# Nanobody recognition of a bacterial carrier domain-containing protein

The surface covered by this nanobody was a largely helical patch of a bacterial carrier domain-containing protein, where exposed hydrophobic side chains lay among aspartates, serines and an arginine. Structures and effects on binding alike were judged by computation, and none was measured.

Target sequence: MLDNHPQILSVVQEVIHQSSGVSLDRITPESTLFDDLAIDSIDMVDILFNLERKYAIELKIGEIEQYSKAEMGNEPFEIDQVITEKGLEVLRRIIPEIDATKLVQGITIHDIIRLITVRSLANMVAVQIDKKNS

Starting nanobody: QVQLQESGGGLVQPGGSLRLSCAASGSVSSDNVAGWYRQTPGNQRELVATIFSDGSLEYADSLKGRFTISRENAENTVYLQMNSLKPEDTAIYYCKYLILTDEGRRKKYWGQGTQVTVSS

This is the structural model for those sequences.
Amino acid sequence: MLDNHPQILSVVQEVIHQSSGVSLDRITPESTLFDDLAIDSIDMVDILFNLERKYAIELKIGEIEQYSKAEMGNEPFEIDQVITEKGLEVLRRIIPEIDATKLVQGITIHDIIRLITVRSLANMVAVQIDKKNS
Amino acid sequence: QVQLQESGGGLVQPGGSLRLSCAASGSVSSDNVAGWYRQTPGNQRELVATIFSDGSLEYADSLKGRFTISRENAENTVYLQMNSLKPEDTAIYYCKYLILTDEGRRKKYWGQGTQVTVSS
Repeated sequence: MLDNHPQILSVVQEVIHQSSGVSLDRITPESTLFDDLAIDSIDMVDILFNLERKYAIELKIGEIEQYSKAEMGNEPFEIDQVITEKGLEVLRRIIPEIDATKLVQGITIHDIIRLITVRSLANMVAVQIDKKNS
Repeated sequence: QVQLQESGGGLVQPGGSLRLSCAASGSVSSDNVAGWYRQTPGNQRELVATIFSDGSLEYADSLKGRFTISRENAENTVYLQMNSLKPEDTAIYYCKYLILTDEGRRKKYWGQGTQVTVSS
């Protein structure tokens, strides 16, 4: 968990700065990667690569969806790509960093990626480090 | 040391087609991500299309169905096929590469741009 890794957030901020050229003072824990920081898909590949190399971990942005589905039991996470009400409840619990006012009825699986923040990425890194060390 | 050579731009009539090329030279790993961007006067560069190292593709929603990105790994060249061109497609088109270096790092490279003008 991120609380067990106090330096990860600053490392993630620096990697984002180096890869995208976005000024460090714009890279806040609450900044969304795609909308607030305007990071493009090529920059995202670079960011993930550098974090994976630094910590010897594997980062898959799609793991948010997979982890959310595992919490669903027999209920569907999405129907026709639209996230169900129960799916939204699970997302609010798993990724509390996301602005809950943006987790509204009608959002799709594809909308989730645009909600990922700097803190969300740092938490994913911490989770993968914990998995590697267990 | 990687150098990008863009070509294929020019003047075309509405409804016409163009194929842009971006050849990467130097020490270019086949593990690369490439994309096309465009910039109209007074606006920021916008994504057109990306081709990832695993072959997956991304397109800007507004260009869906008219533009196709492809790659020839043997020649380290990425292409943008542009069909059914409209005057609003007039822009400078830039290629961008993210290439794995011999040091195990990835480096980004931009082309110098090629002008596409769609006019009757």

Residues are numbered sequentially along each chain, not by an antibody scheme. At the outset, the nanobody's framework, CDR1 and CDR2 met the target between Asp40 and Val45, while CDR3 extended to Phe49 and Arg53 and also reached Ser19. Each round altered the best design so far, called the incumbent, and was compared with it.

1. The binder bearing F52I was predicted to hold the target less well than the incumbent. Phe52 in CDR2 had rested against target Ser41 and Val45, whereas the variant could not be placed reliably. A branched side chain may be a poor replacement for the flat ring, and Phe52 stayed.

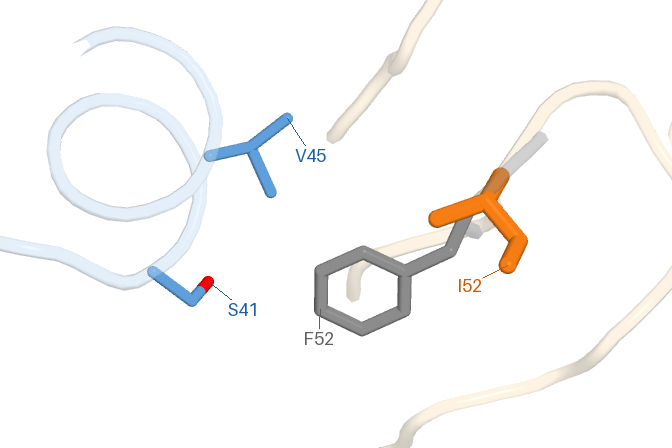
F52I overlaid on the earlier pose near target Ser41 and Val45, with the old side chain gray, the new one orange and target residues blue. Only one of the repeated predictions is pictured each time, with dashes for its possible hydrogen bonds; the text goes by what most predictions agree on, which may be fewer bonds.

2. Once R106Q was made, the binder was expected to grip about as tightly as the incumbent. Arginine and glutamine at this CDR3 position both leaned on target Phe49, suggesting that the contact did not need a charge. The substitution was not kept.

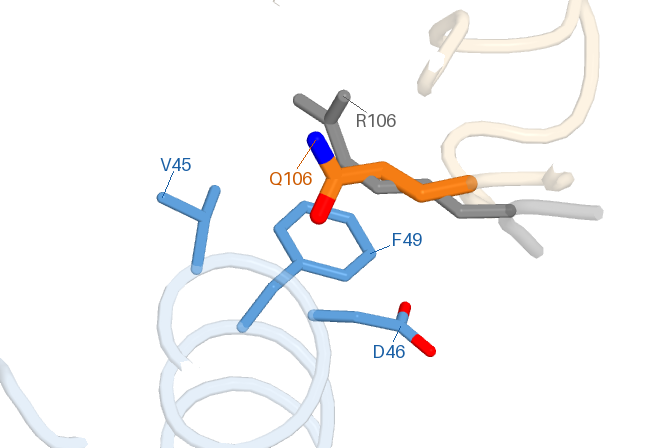
R106Q beside target Val45, Asp46 and Phe49.

3. Applied to the incumbent, L98Q disfavored predicted binding. Leu98 in CDR3 had lain across target Ile42, Val45 and Asp46, and no dependable arrangement emerged with glutamine. A polar amide was probably costly to bury here, and leucine remained.

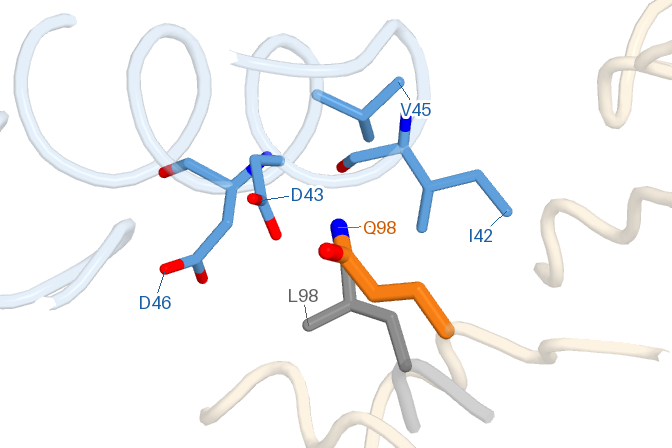
L98Q with target Ile42, Asp43, Val45 and Asp46.

4. Relative to the incumbent, G35H greatly weakened the computed association. Gly35 in CDR1 had only grazed target Ile42, and histidine left the binder's placement uncertain. There may have been no room for a ring, and glycine was retained.

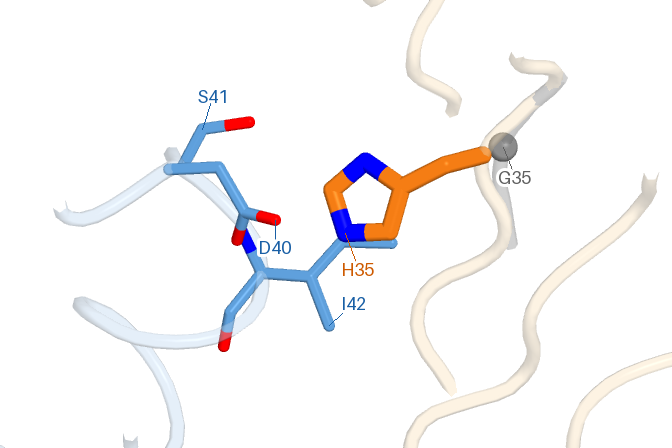
G35H overlaid on the earlier pose near target Asp40, Ser41 and Ile42.

5. The binder bearing A34V was predicted to stick far better and became the incumbent. Like alanine, valine at this CDR1 position scarcely reached target Ile42, but contacts changed elsewhere. Framework Leu47 settled against target Asp40 and Ile42, and binder Lys108 against Asp46. Hydrogen bonds from binder Thr50 to target Ser41 and from Lys108 to the target's Ser19 side chain disappeared, as did the salt bridge from binder Lys96 to Asp40. Valine probably acted indirectly, by adjusting how the nanobody sat.

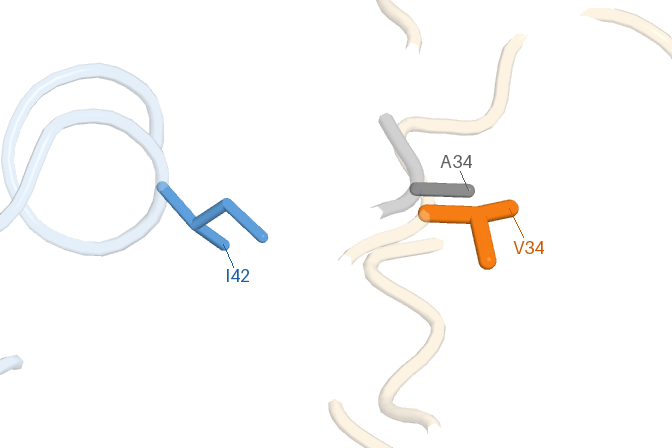
A34V beside target Ile42.

6. With G104F/R105H in place, the modelled grip was about as tight as the incumbent's. In CDR3, Arg105 had pressed against target Arg53 despite their like charges. His105 merely brushed target Phe49, while Phe104 took up the packing on Arg53 and the backbone of binder Glu103 hydrogen-bonded to that arginine. Gains and losses may have cancelled, and the pair was not adopted.

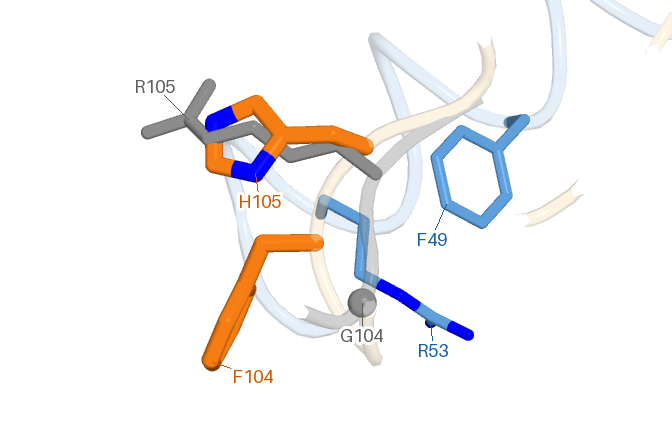
G104F/R105H with target Phe49 and Arg53.

7. Introduced into the incumbent, K96Y/K108T was computed to disfavor binding strongly. Both CDR3 lysines had formed salt bridges with target Asp43, and Lys108 had also engaged Asp46 and the Ser19 backbone. The variant had no trustworthy pose and was dropped. Removing both positive charges opposite an acidic patch was a plausible cause, though neither substitution was tested alone.

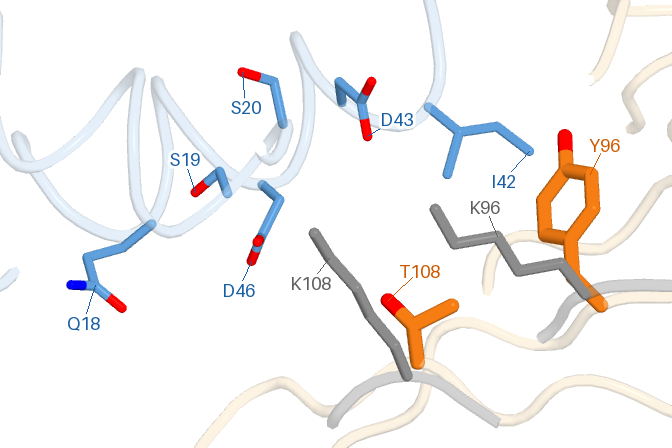
K96Y/K108T overlaid on the earlier pose near target Ser19, Ile42, Asp43 and Asp46.

8. Compared with the incumbent, R105W sharply weakened the predicted association. Tryptophan removed the like-charge pairing with target Arg53 but also gave up the packing there, only skimming Arg53 and Phe49. These small changes did not explain so large a loss. Arg105 stayed.

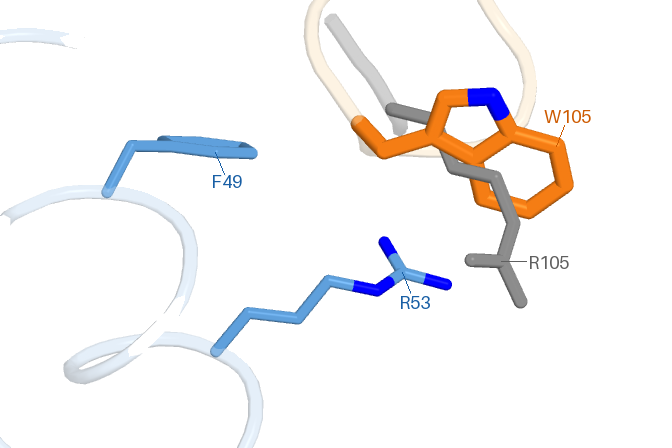
R105W beside target Phe49 and Arg53.

9. The binder bearing V34S/L98Y was predicted to adhere far worse and was set aside. Tyr98 kept leucine's target partners and added a hydrogen bond to Asp46, while Ser34 hardly met Ile42. The binder's lysines regained the polar contacts lost in round 5, but Leu47 left target Asp40 and Ile42, and framework Tyr37 left Ile42. This partial reversal suggested that framework packing outweighed the extra polar bonds, although either substitution could have been responsible.

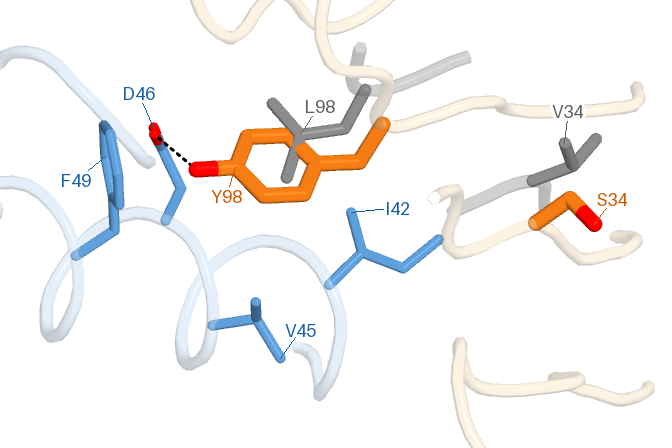
V34S/L98Y with target Ile42, Val45, Asp46 and Phe49.

10. Once G35T/F52H was made, the binder was expected to grip far more loosely, and the incumbent stood. Gly35 had been close to target Ile42 and Phe52 had covered Ser41 and Val45, but the variant could not be positioned with confidence. Crowding at position 35, a more polar ring at 52, or both may have contributed.

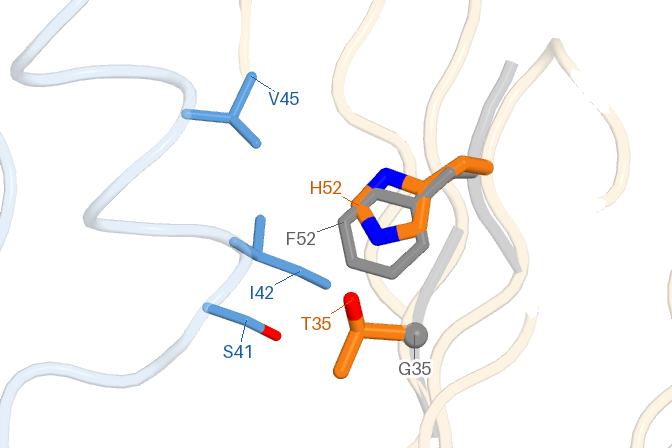
G35T/F52H overlaid on the earlier pose near target Ser41, Ile42 and Val45.

11. Applied to the incumbent, R106L/K108N disfavored modelled binding and was not kept. Leu106 preserved the contact with target Phe49. Asn108 offered a hydrogen bond to target Asp46 in place of lysine's salt bridges to Asp43 and Asp46, its packing on Asp46 and its bond to the Ser19 backbone. The contacts pointed toward position 108, but the pair did not isolate it.

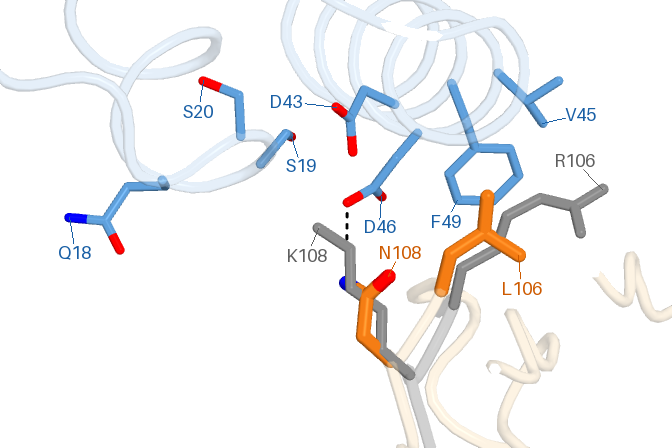
R106L/K108N with target Ser19, Asp43, Asp46 and Phe49.

12. Relative to the incumbent, V33I left the predicted association essentially unaltered. The longer CDR1 side chain kept target Ile42 and reached Val45, while binder Phe52 lost its hold on Val45. One hydrophobic contact apparently replaced another, and Val33 remained.

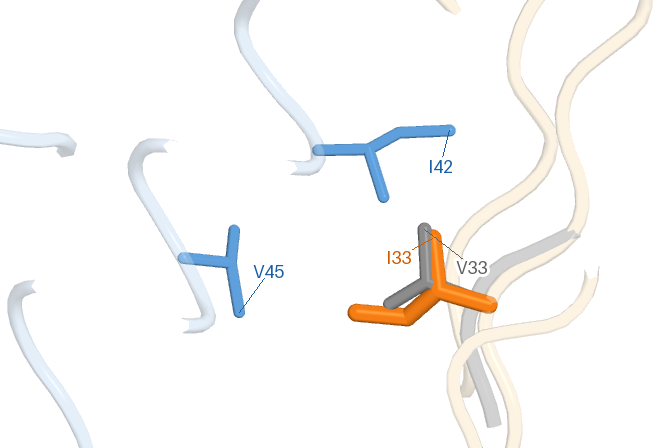
V33I beside target Ile42 and Val45.

13. The binder bearing R106Y/K108H was predicted to stick better and became the incumbent. Where Arg106 had met only target Phe49, Tyr106 spread over Val45, Asp46 and Phe49. His108 lay against target Asp46 and hydrogen-bonded to it, giving up lysine's salt bridges and its bond to Ser19. The backbone of binder Glu103 also bonded to target Arg53. Broader aromatic coverage may have helped, though the gain belonged to the pair. Lost salt bridges alone therefore seemed insufficient to explain round 11.

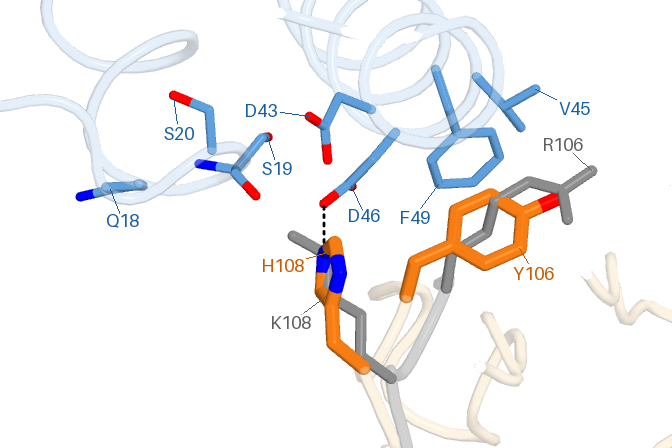
R106Y/K108H with target Ser19, Asp43, Val45, Asp46 and Phe49.

14. With G104E/Y106W in place, the computed grip was looser than the incumbent's. Trp106 covered the same target residues as tyrosine, but binder Leu98 lost contact with Asp46. Glu104 rested on target Phe49 and lacked the backbone hydrogen bond that Gly104 had made to Arg53. Either the bulkier ring or the loss of glycine's flexibility may have disturbed the loop, and neither was kept.

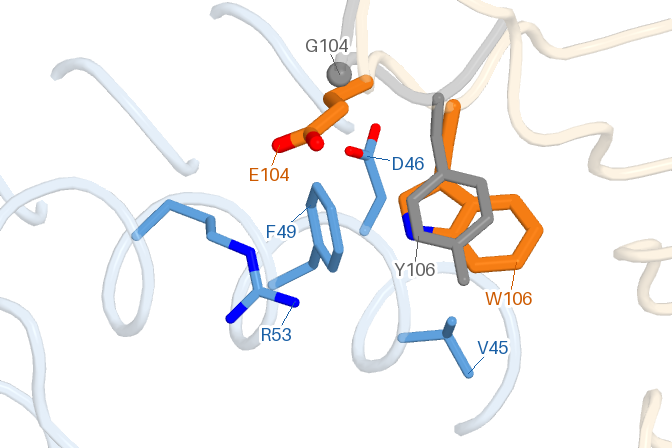
G104E/Y106W with target Val45, Asp46, Phe49 and Arg53.

15. Introduced into the incumbent, L98F strongly disfavored predicted binding. Leucine's fit against target Ile42, Val45 and Asp46 gave way to an uncertain pose. Together with the glutamine and tyrosine variants, this suggested that the site selected for shape as well as hydrophobicity. Leu98 stayed.

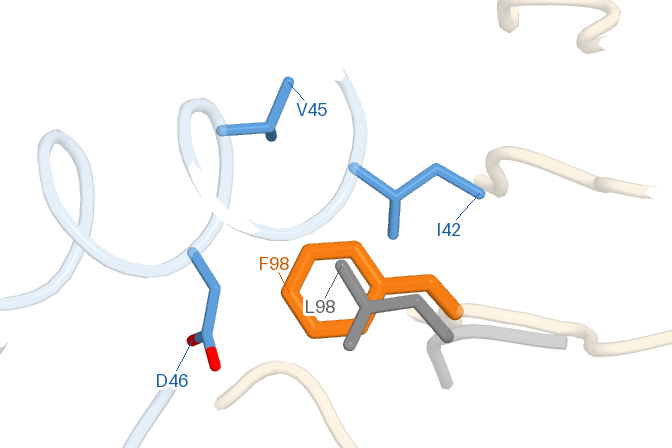
L98F beside target Ile42, Val45 and Asp46.

16. Compared with the incumbent, G35L/E103Q greatly weakened the modelled association and was discarded. Gly35 had bordered target Ile42 and Glu103 had bonded to Arg53, but the variant yielded no reliable complex. Because that bond used the backbone, which glutamine shares, crowding at position 35 was the likelier, though unproven, cause.

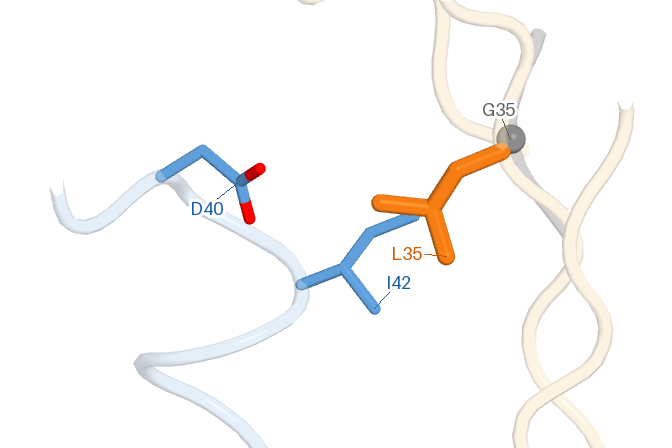
G35L overlaid on the earlier pose near target Asp40 and Ile42.

17. The binder bearing T50L/L100I was predicted to hold the target far less well and was not adopted. In CDR2, Leu50 added target Ser41 to threonine's contact with Ile42, and in CDR3, Ile100 met Phe49 as leucine had. However, binder Tyr37 lost Ile42, and Leu47 lost both Asp40 and Ile42, as in round 9. The larger residue at 50 may have wedged the framework away, although a contribution from Ile100 could not be excluded.

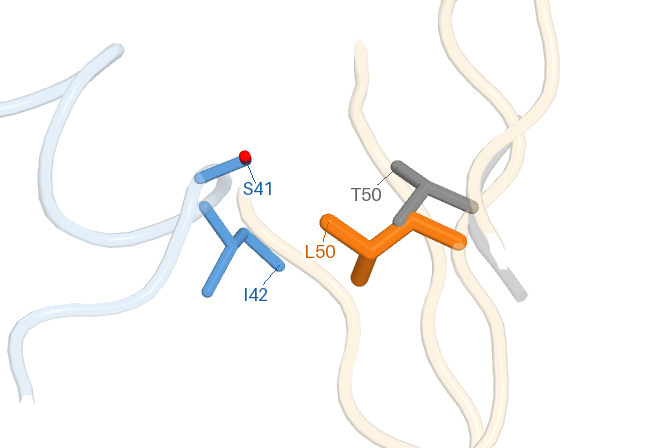
T50L beside target Ser41 and Ile42.

The best design overall was that of round 13, carrying A34V/R106Y/K108H. Its predicted binding was far better than that of the starting nanobody, and its interface was modelled with moderate confidence.

Final nanobody: QVQLQESGGGLVQPGGSLRLSCAASGSVSSDNVVGWYRQTPGNQRELVATIFSDGSLEYADSLKGRFTISRENAENTVYLQMNSLKPEDTAIYYCKYLILTDEGRYKHYWGQGTQVTVSS

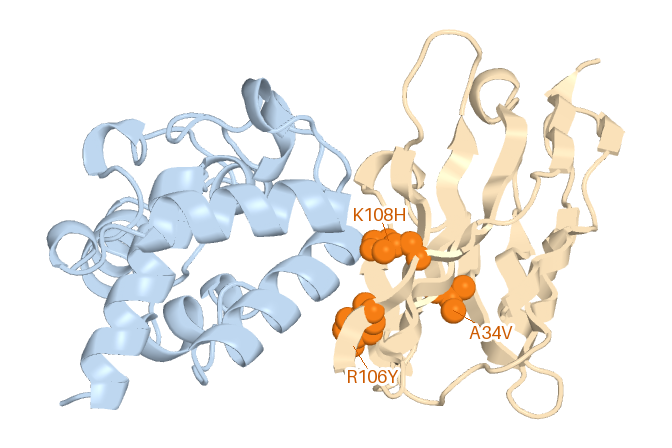
The final complex, with the target pale blue, the binder pale orange and side chains that differ from the start as orange spheres.

The predictions favored a binder that covered the target's Ile42, Val45 and Phe49 with closely fitting side chains: leucine at 98, phenylalanine at 52 and tyrosine at 106, supported by Val33, Thr50 and Leu100. They also favored valine at 34, which accompanied the seating of framework Leu47 beside Tyr37 on target Asp40 and Ile42. Around this core, the preferred binder paired Lys96 with target Asp43, Glu58 with Ser41, and the backbone at 103 and 104 with Arg53. Binder His108, favored together with Tyr106, attended to Asp46.

The predictions argued against replacing the binder's Gly35, placing a polar or aromatic residue at 98, putting isoleucine at 52 or tryptophan at 105, or exchanging both lysines that faced the aspartates. New contacts were also a poor bargain when the framework lost its hold on target Ile42.